Side-chain changes in a minibinder against threonine--tRNA ligase

The starting design was a 72-residue minibinder that laid two helices against a eumetazoan threonine--tRNA ligase, the enzyme that attaches threonine to its tRNA.

Target sequence: MMRELLVLSSSGKWPFWLSPRQALVVPVTSANDEYATKVRDQLHGAGFMVSVDTDPGRTLNKKIRTGQLAQYNFILVVGDKESSSGTVNVRTRDNKVHGEHTVEHVIERFRAFASSKTLEAEQEY

Starting design: QSSIREALELLEEMQDILTKLYLILYKEISEIKDPKERERRLEMIEKRYKKIMKAINDLEYELEKRLAEEED

Folding the sequences together gives this model.
């Protein structure tokens, strides 16, 4: 475990339970900025290290790419569908798509990963 | 607005530095042979790490809100 943590730290790929950048919420368009901020507020209130990218100068793909390069463990994409359903589209930093999940489900999974101190949160999602 | 973005970038760097420091301490303390002292020290550094990291995240949250509010 310690050797794996040292290797991950040298690349900036922190395991979820240790990560300073656990999730990034990304709106599909600026019309989704308010919902994206609401989702970020919910996750932050639950105790997680989260941010939101509402930069009007970045395209959706650029926001995702930037978040993956910064090594956010999870990228949570929110468009009109997600806004109306109270959900997010879960993507990982290794660019796997896990589909649409409620914010409450995401919080439940995040709590499980943090308590177990898994090194494989993105795979286990 | 530009200075808010600079502040956010600095906070990200501080988070990375703090995480690396925590791992160094975790490694050193994990080699302590007395299991009671080892556990006590590990709990202490984890609590301090989480407290500082949450404070940094709270600042990022406030700065991001200010950045969003200055859009008009």
């Amino acid at each position: 475990m310690m050797r794996e943590l040292l290797v991950l730290s040298s690349s900036g790929k922190w395991p979820f339970w240790l990560s300073p950048r656990q999730a990034l919420v990304v709106p599909v368009t600026s019309a989704n900025d308010e919902y994206a901020t609401k989702v970020r507020d919910q996750l932050h209130g639950a105790g997680f290290m989260v941010s939101v990218d509402t930069d009007p100068g970045r395209t959706l793909n650029k926001k995702i790419r930037t978040g993956q390069l910064a090594q956010y463990n999870f990228i949570l994409v929110v468009g009109d569908k997600e806004s109306s359903s109270g959900t997010v589209n879960v993507r990982t930093r290794d660019n796997k798509v896990h589909g649409e999940h409620t914010v409450e489900h995401v919080i439940e999974r995040f709590r499980a990963f943090a308590s177990s101190k898994t090194l494989e949160a993105e795979q286990e999602y | 607005q530009s200075s808010i973005r600079e502040a956010l970038e600095l906070l990200e760097e501080m988070q990375d530095i703090l995480t690396k420091l925590y791992l160094i301490l975790y490694k050193e303390i994990s080699e302590i042979k007395d299991p009671k002292e080892r556990e006590r020290r590990l709990e202490m550094i984890e609590k301090r790490y989480k407290k500082i990291m949450k404070a940094i995240n709270d600042l990022e949250y406030e700065l991001e809100k200010r950045l969003a509010e200055e859009e008009d």

The binder's first helix rested on target M2, L5, W14, L18 and P20, with salt bridges from binder R5 to target D55 and from binder D16 to target R21. Its second helix ran from target K117, past L18 and M49, to R40, D41 and H44.

Nothing was measured in the lab: the structures were predicted, and each effect was judged from the predicted interface. Every trial changed the binder, beginning from the template, meaning the best design up to that point.

Trial 1, Q15M, ranked about the same as the starting design, which remained the template. Methionine lay against target P20 in place of glutamine on the first helix, and binder E12 gained a salt bridge to target R21. Either side chain seemed able to cover the proline ring.

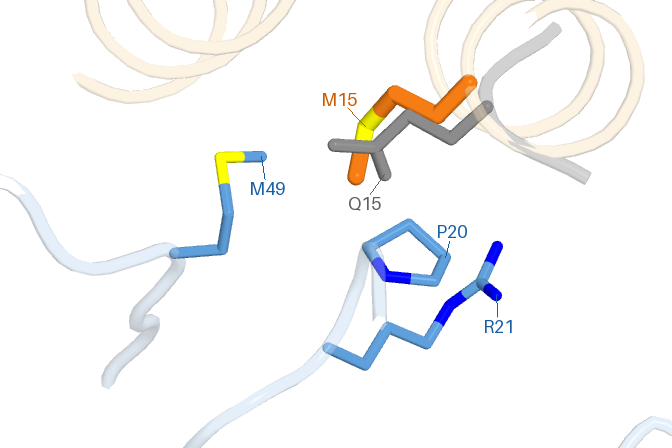
Q15M beside target P20, R21 and M49, with the old side chain gray, the new one orange and target residues blue. Here and below, any dashes link polar atoms that lie close in one sampled model; the text follows the consensus of the predictions, so the two can differ.

In trial 2, E60R was predicted to improve binding and was carried forward. The glutamate on the second helix had only grazed target S51, whereas the longer arginine hydrogen-bonded to it, a plausible source of the gain. Binder E12 also paired with target R21, and binder N57 moved its hydrogen bond from target H44 to the backbone of target F48.

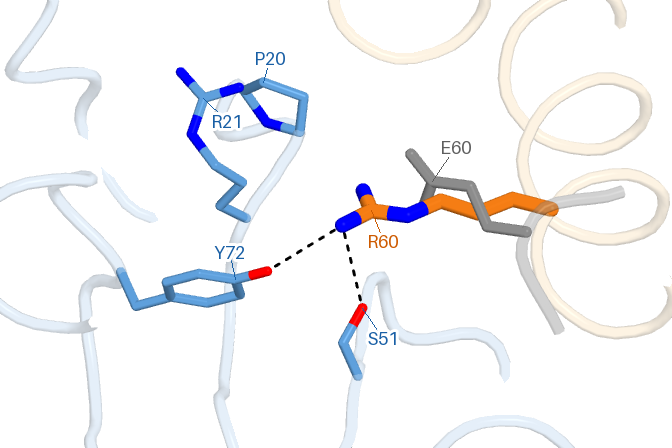
E60R with target P20, R21, S51 and Y72.

Trial 3 made K50F, which ranked better and joined the template. The lysine on the second helix had no lasting contact with the target, but phenylalanine packed against target W17. Setting a ring against the tryptophan probably buried nonpolar surface that the flexible, charged lysine had left unused.

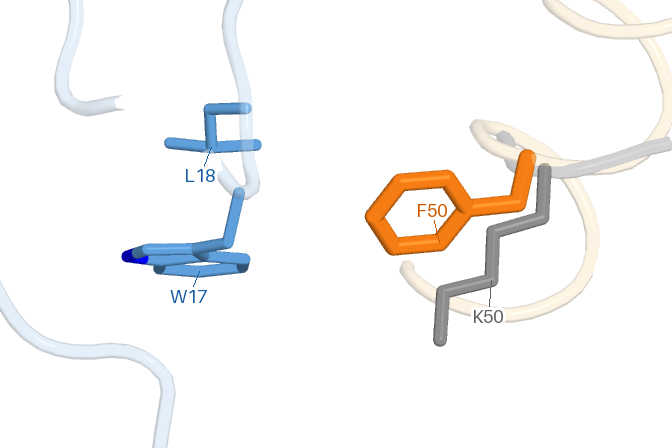
K50F near target W17 and L18.

E46D+Y49D, in trial 4, left the ranking essentially unchanged and was not kept. Binder D46 preserved the salt bridge to target K117, while D49 gave up the tyrosine's packing and backbone hydrogen bond at target L18. Binder F50 also left target W17. New contacts may have compensated: binder Y26 reached W17, T19 met target P20, and R60 bonded to the backbone of target V50.

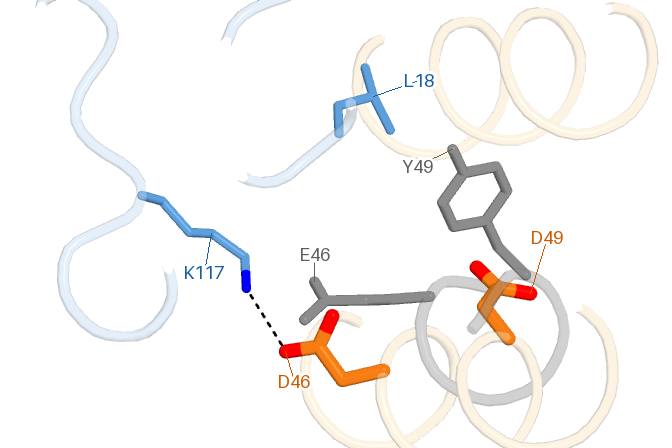
E46D+Y49D with target L18 and K117.

Trial 5, N57H+E64W, was predicted to bind far worse and was dropped. In the template, binder N57 had bonded to the backbone of target F48 and packed against M49, while binder E64 held a salt bridge to target R40 and a hydrogen bond to S51. The variant could not be placed reliably on the target, so its contacts were unknown. Either bulky ring might have disrupted these polar sites.

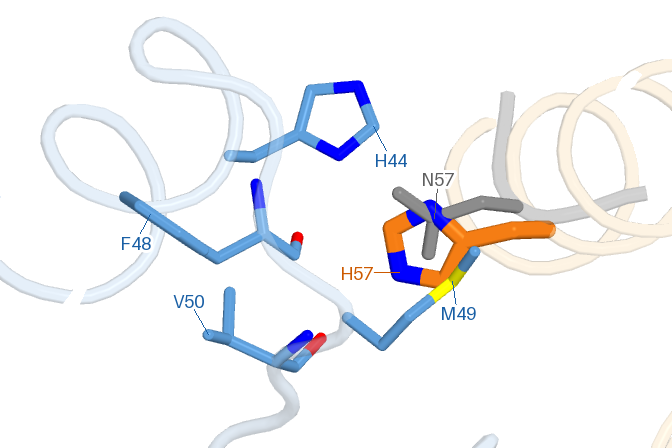
N57H among target H44, F48, M49 and V50.

In trial 6, N57I alone ranked far worse and was discarded. Isoleucine still touched target M49, but its hydrocarbon side chain could not replace the amide's hydrogen bond to the backbone of target F48. A new bond from binder Q15 to the backbone of target P20 did not make up for it. The position appeared to need polar bonding as well as packing.

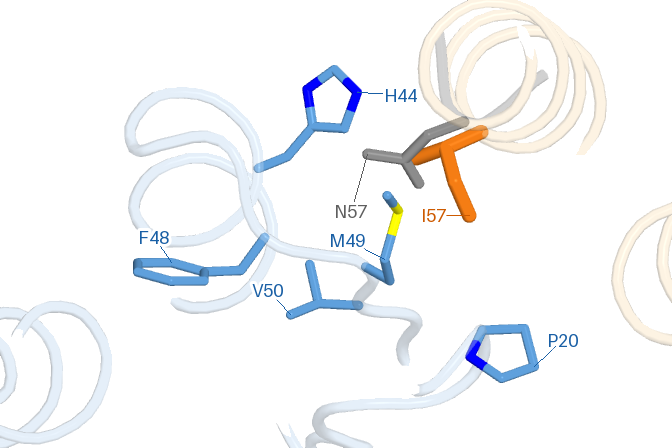
N57I with target P20, H44, F48, M49 and V50.

E46Y+E64L was computed to be strongly unfavorable in trial 7, and the template stood. Binder Y46 traded the salt bridge to target K117 for packing on K117 and W17 and a bond to the W17 backbone. Binder Y22 also reached W17, while F50 lost it. Binder L64 merely brushed target S51 and could not pair with R40. Removing the acids may have outweighed the new packing, though the share of each change was unknown.

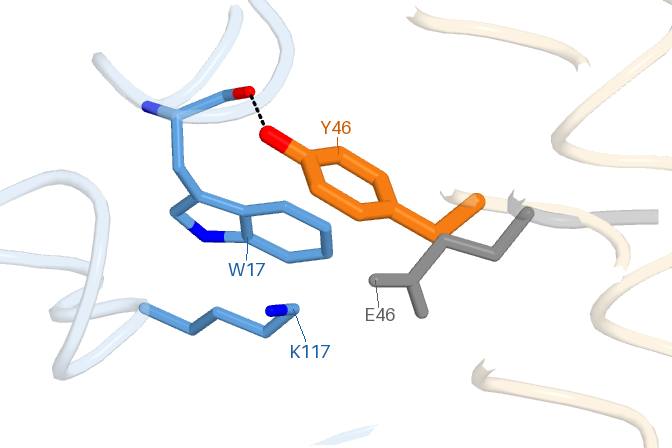
E46Y beside target W17 and K117.

Trial 8, E12I+L23M, made no real difference to predicted binding and was set aside. Binder I12 lost the salt bridge to target R21 and scarcely reached it. Binder M23 kept the leucine's contact with target W14 but not the one with L5. Neither lost contact seemed essential here.

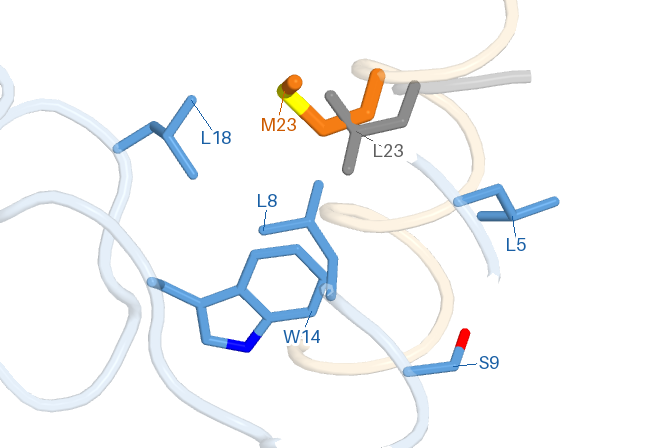
L23M with target L5, L8, S9, W14 and L18.

F50Q, in trial 9, was predicted to impair binding, so the phenylalanine stayed. Glutamine made no stable contact where the ring had rested on target W17. Like the original lysine, it was polar and flexible, supporting the inference that this spot favored a nonpolar ring.

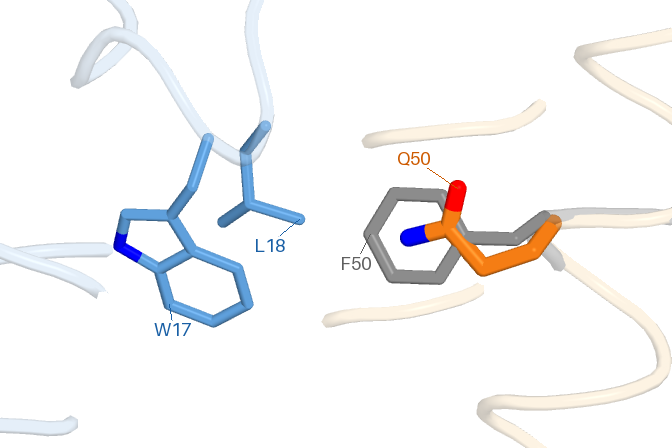
F50Q near target W17 and L18.

Trial 10 combined T19S+N57L, ranked far worse and was not adopted. Binder T19 had packed on target W14, and N57 had engaged target F48 and M49, but no dependable bound arrangement emerged for the variant. Leucine lacked the amide, as isoleucine had in trial 6, although removing the threonine's methyl group could also have contributed.

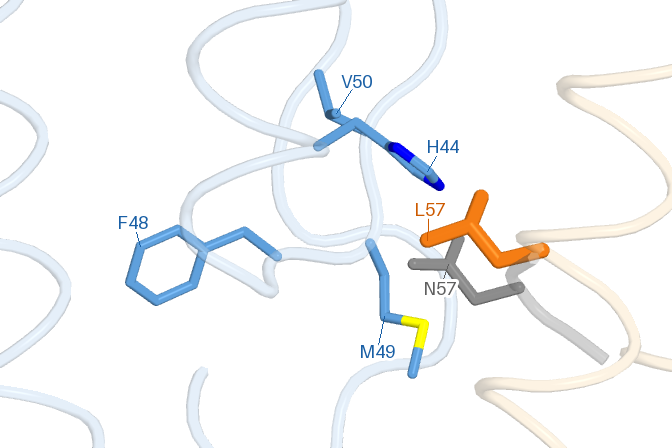
N57L among target H44, F48, M49 and V50.

With L23Y+E64K in trial 11, the design was predicted to bind much worse, and both changes were dropped. Binder Y23 kept target L5 and W14, added L6 and S9, and bonded to the backbones of M2 and L6. Binder K64 still bonded to target S51 but replaced the salt bridge to R40 with a like charge. Binder Q15 and F50 lost their packing too. Charge repulsion or a shift caused by the larger ring could explain the decline.

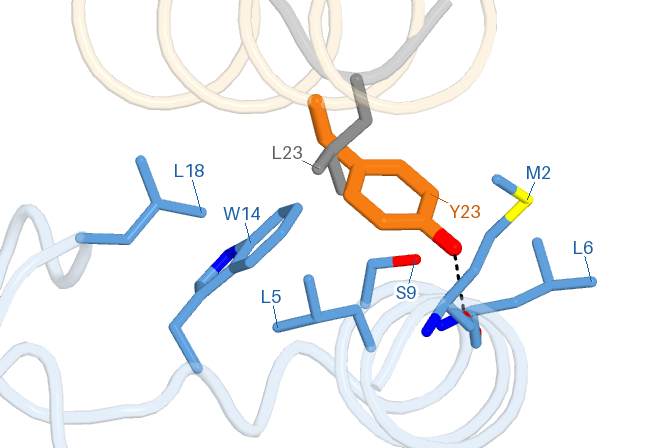
L23Y with target M2, L5, L6, S9, W14 and L18.

Trial 12, T19P+M53I, was computed to be favorable and became the template. Binder P19 kept the threonine's contact with target W14 and added P20, while I53 packed on target M49 as methionine had. Binder Q15 and R60 gained bonds to the backbones of target P20 and V50, respectively. Proline usually strains a helix, but these compact nonpolar side chains may have seated the binder more closely. Neither was tested alone.

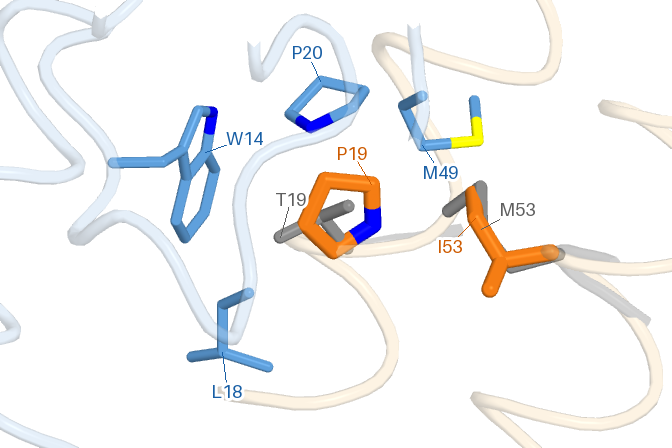
T19P+M53I against target W14, L18, P20 and M49.

In trial 13, N57L by itself ranked far worse and was rejected. Leucine packed on target H44 and M49 but gave up the bond to the F48 backbone. Binder R60 and E64 also lost their hydrogen bonds to target V50 and S51, suggesting that the asparagine helped hold this whole stretch of helix in position.

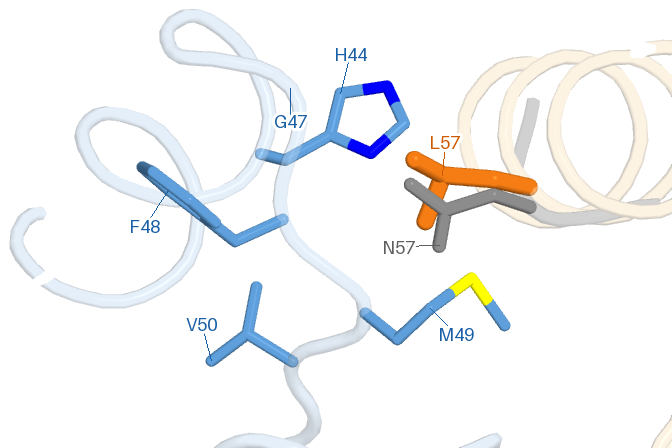
N57L with target H44, G47, F48, M49 and V50.

P19S+R60L was predicted to impair binding severely in trial 14 and was not retained. Binder S19 touched target W14 but no longer P20, and binder Q15 lost its bond to the P20 backbone. Binder L60 made no persistent contact where arginine had bonded to the backbone of target V50. Both helices lost contacts, so the cost could not be assigned to one change.

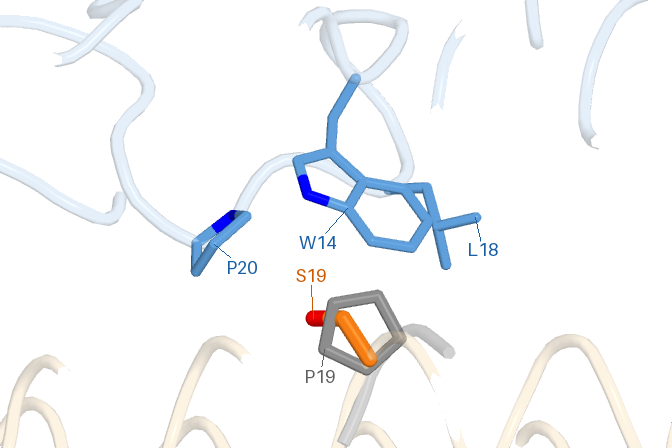
P19S beside target W14, L18 and P20.

Trial 15, E46W+N57M, ranked far below the template, which was kept. Binder W46 packed on target W17 and K117 at the expense of the salt bridge, and binder F50 came off W17. Binder M57 lay on target M49 and V50 without the bond to F48, while binder R60 and E64 lost the same hydrogen bonds as in trial 13. This fitted a need for asparagine at 57, though the tryptophan may have added to the cost.

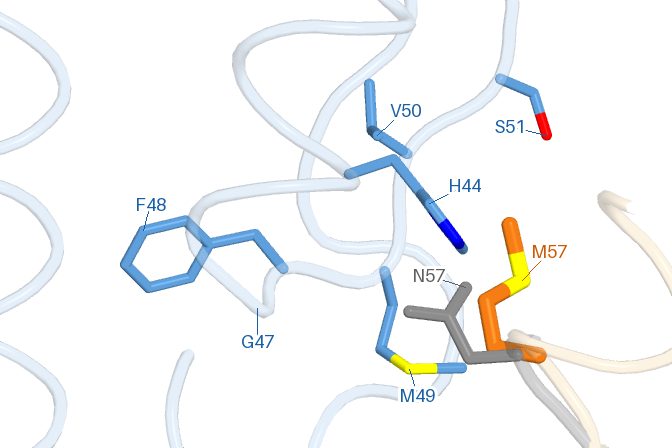
N57M with target H44, G47, F48, M49, V50 and S51.

In trial 16, D58L+E64N was computed to be highly unfavorable and was discarded. Binder L58 hardly met target H44, to which the aspartate had hydrogen-bonded. The shorter, neutral N64 held neither target R40 nor S51, although binder R60 picked up S51. Loss of the salt bridge was a plausible cause, but it was not separated from the change at 58.

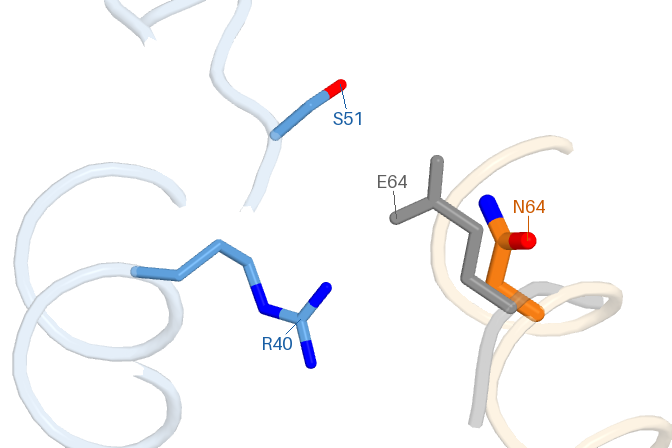
E64N near target R40 and S51.

Trial 17 introduced E12Q+Y61L, was predicted to bind worse and left the template in place. Binder Q12 lost the salt bridge to target R21, and binder Q15 came off target P20. Binder L61 still packed on target R40 and H44 but lacked the tyrosine's packing and hydrogen bond with D41. Since the R21 bridge had been dispensable in trial 8, the tyrosine seemed the likelier loss.

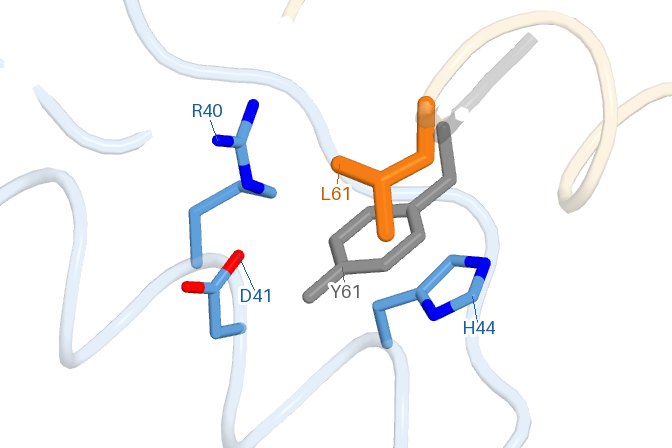
Y61L with target R40, D41 and H44.

D58H, in trial 18, ranked level with the template and was not carried forward. Histidine only skimmed target H44, giving up the aspartate's hydrogen bond at no evident cost. That pointed toward E64N as the larger problem in trial 16, although leucine at 58 might have behaved differently from histidine.

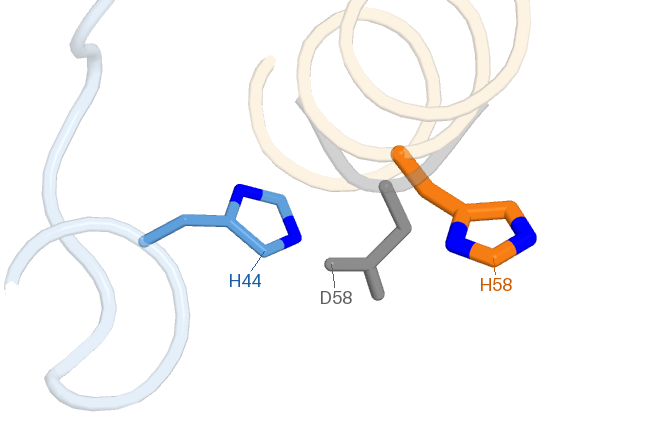
D58H beside target H44.

Trial 19, K54F+R60E, was predicted to improve binding, and both changes entered the template. Binder K54 had made no regular contact, whereas F54 covered target H44, G47 and M49. Binder E60 gave up the bond to the target V50 backbone and just grazed S51. Binder N57 moved from the F48 backbone to bond with target R40 and the V50 backbone, while binder Q15 and D58 lost their hydrogen bonds. Because glutamate at 60 had earlier ranked below arginine, the new ring probably drove the gain, though it was not tested alone.

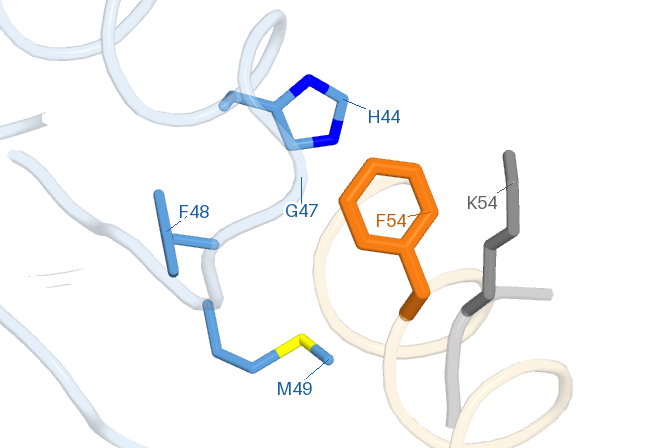
K54F against target H44, G47, F48 and M49.

The design from trial 19 was the best overall and ranked far better than the start, with a confidently predicted interface. It carried T19P+K50F+M53I+K54F, position 60 having returned to glutamate.

Final design: QSSIREALELLEEMQDILPKLYLILYKEISEIKDPKERERRLEMIEKRYFKIIFAINDLEYELEKRLAEEED

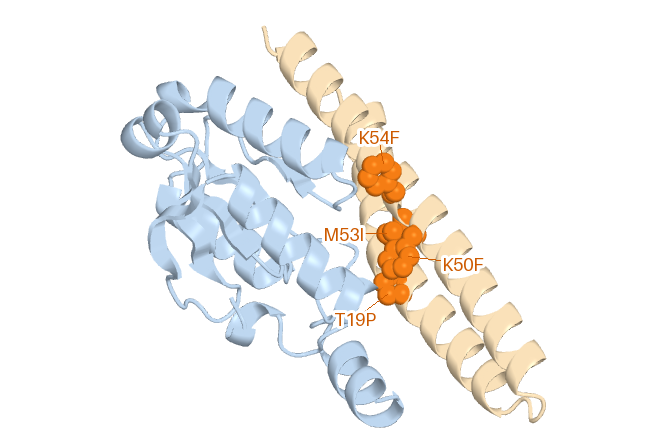
The final complex, with the target pale blue, the binder pale orange and the side chains that differ from the start as orange spheres.

Taken together, the predictions favored nonpolar cover for the target's exposed hydrophobic patches. Phenylalanine at binder 50, against target W17, had the most direct support. Phenylalanine at 54, over target H44, G47 and M49, was favored as part of a pair, as were proline at 19 and isoleucine at 53, which flanked target P20.

The clearest polar requirement was asparagine at binder 57, able to hydrogen-bond to the target backbone beside M49. Every variant that replaced it ranked far worse, including the lone changes to isoleucine and leucine. With less certainty, the predictions favored tyrosine at 61 near target R40, an acid at 46 facing target K117, and glutamate at 64, although 64 was only changed in pairs and was not among the final design's main contacts. Binder positions 12, 15, 49 and 58 each tolerated a substitution, and arginine at 60 helped once but was not essential.

The changes to avoid, by these predictions, were hydrophobic replacements at 57 and combinations that removed the acid at 46 or 64, even when a larger ring brought extra contacts. New rings did best where they replaced lysines that had no steady hold on the target.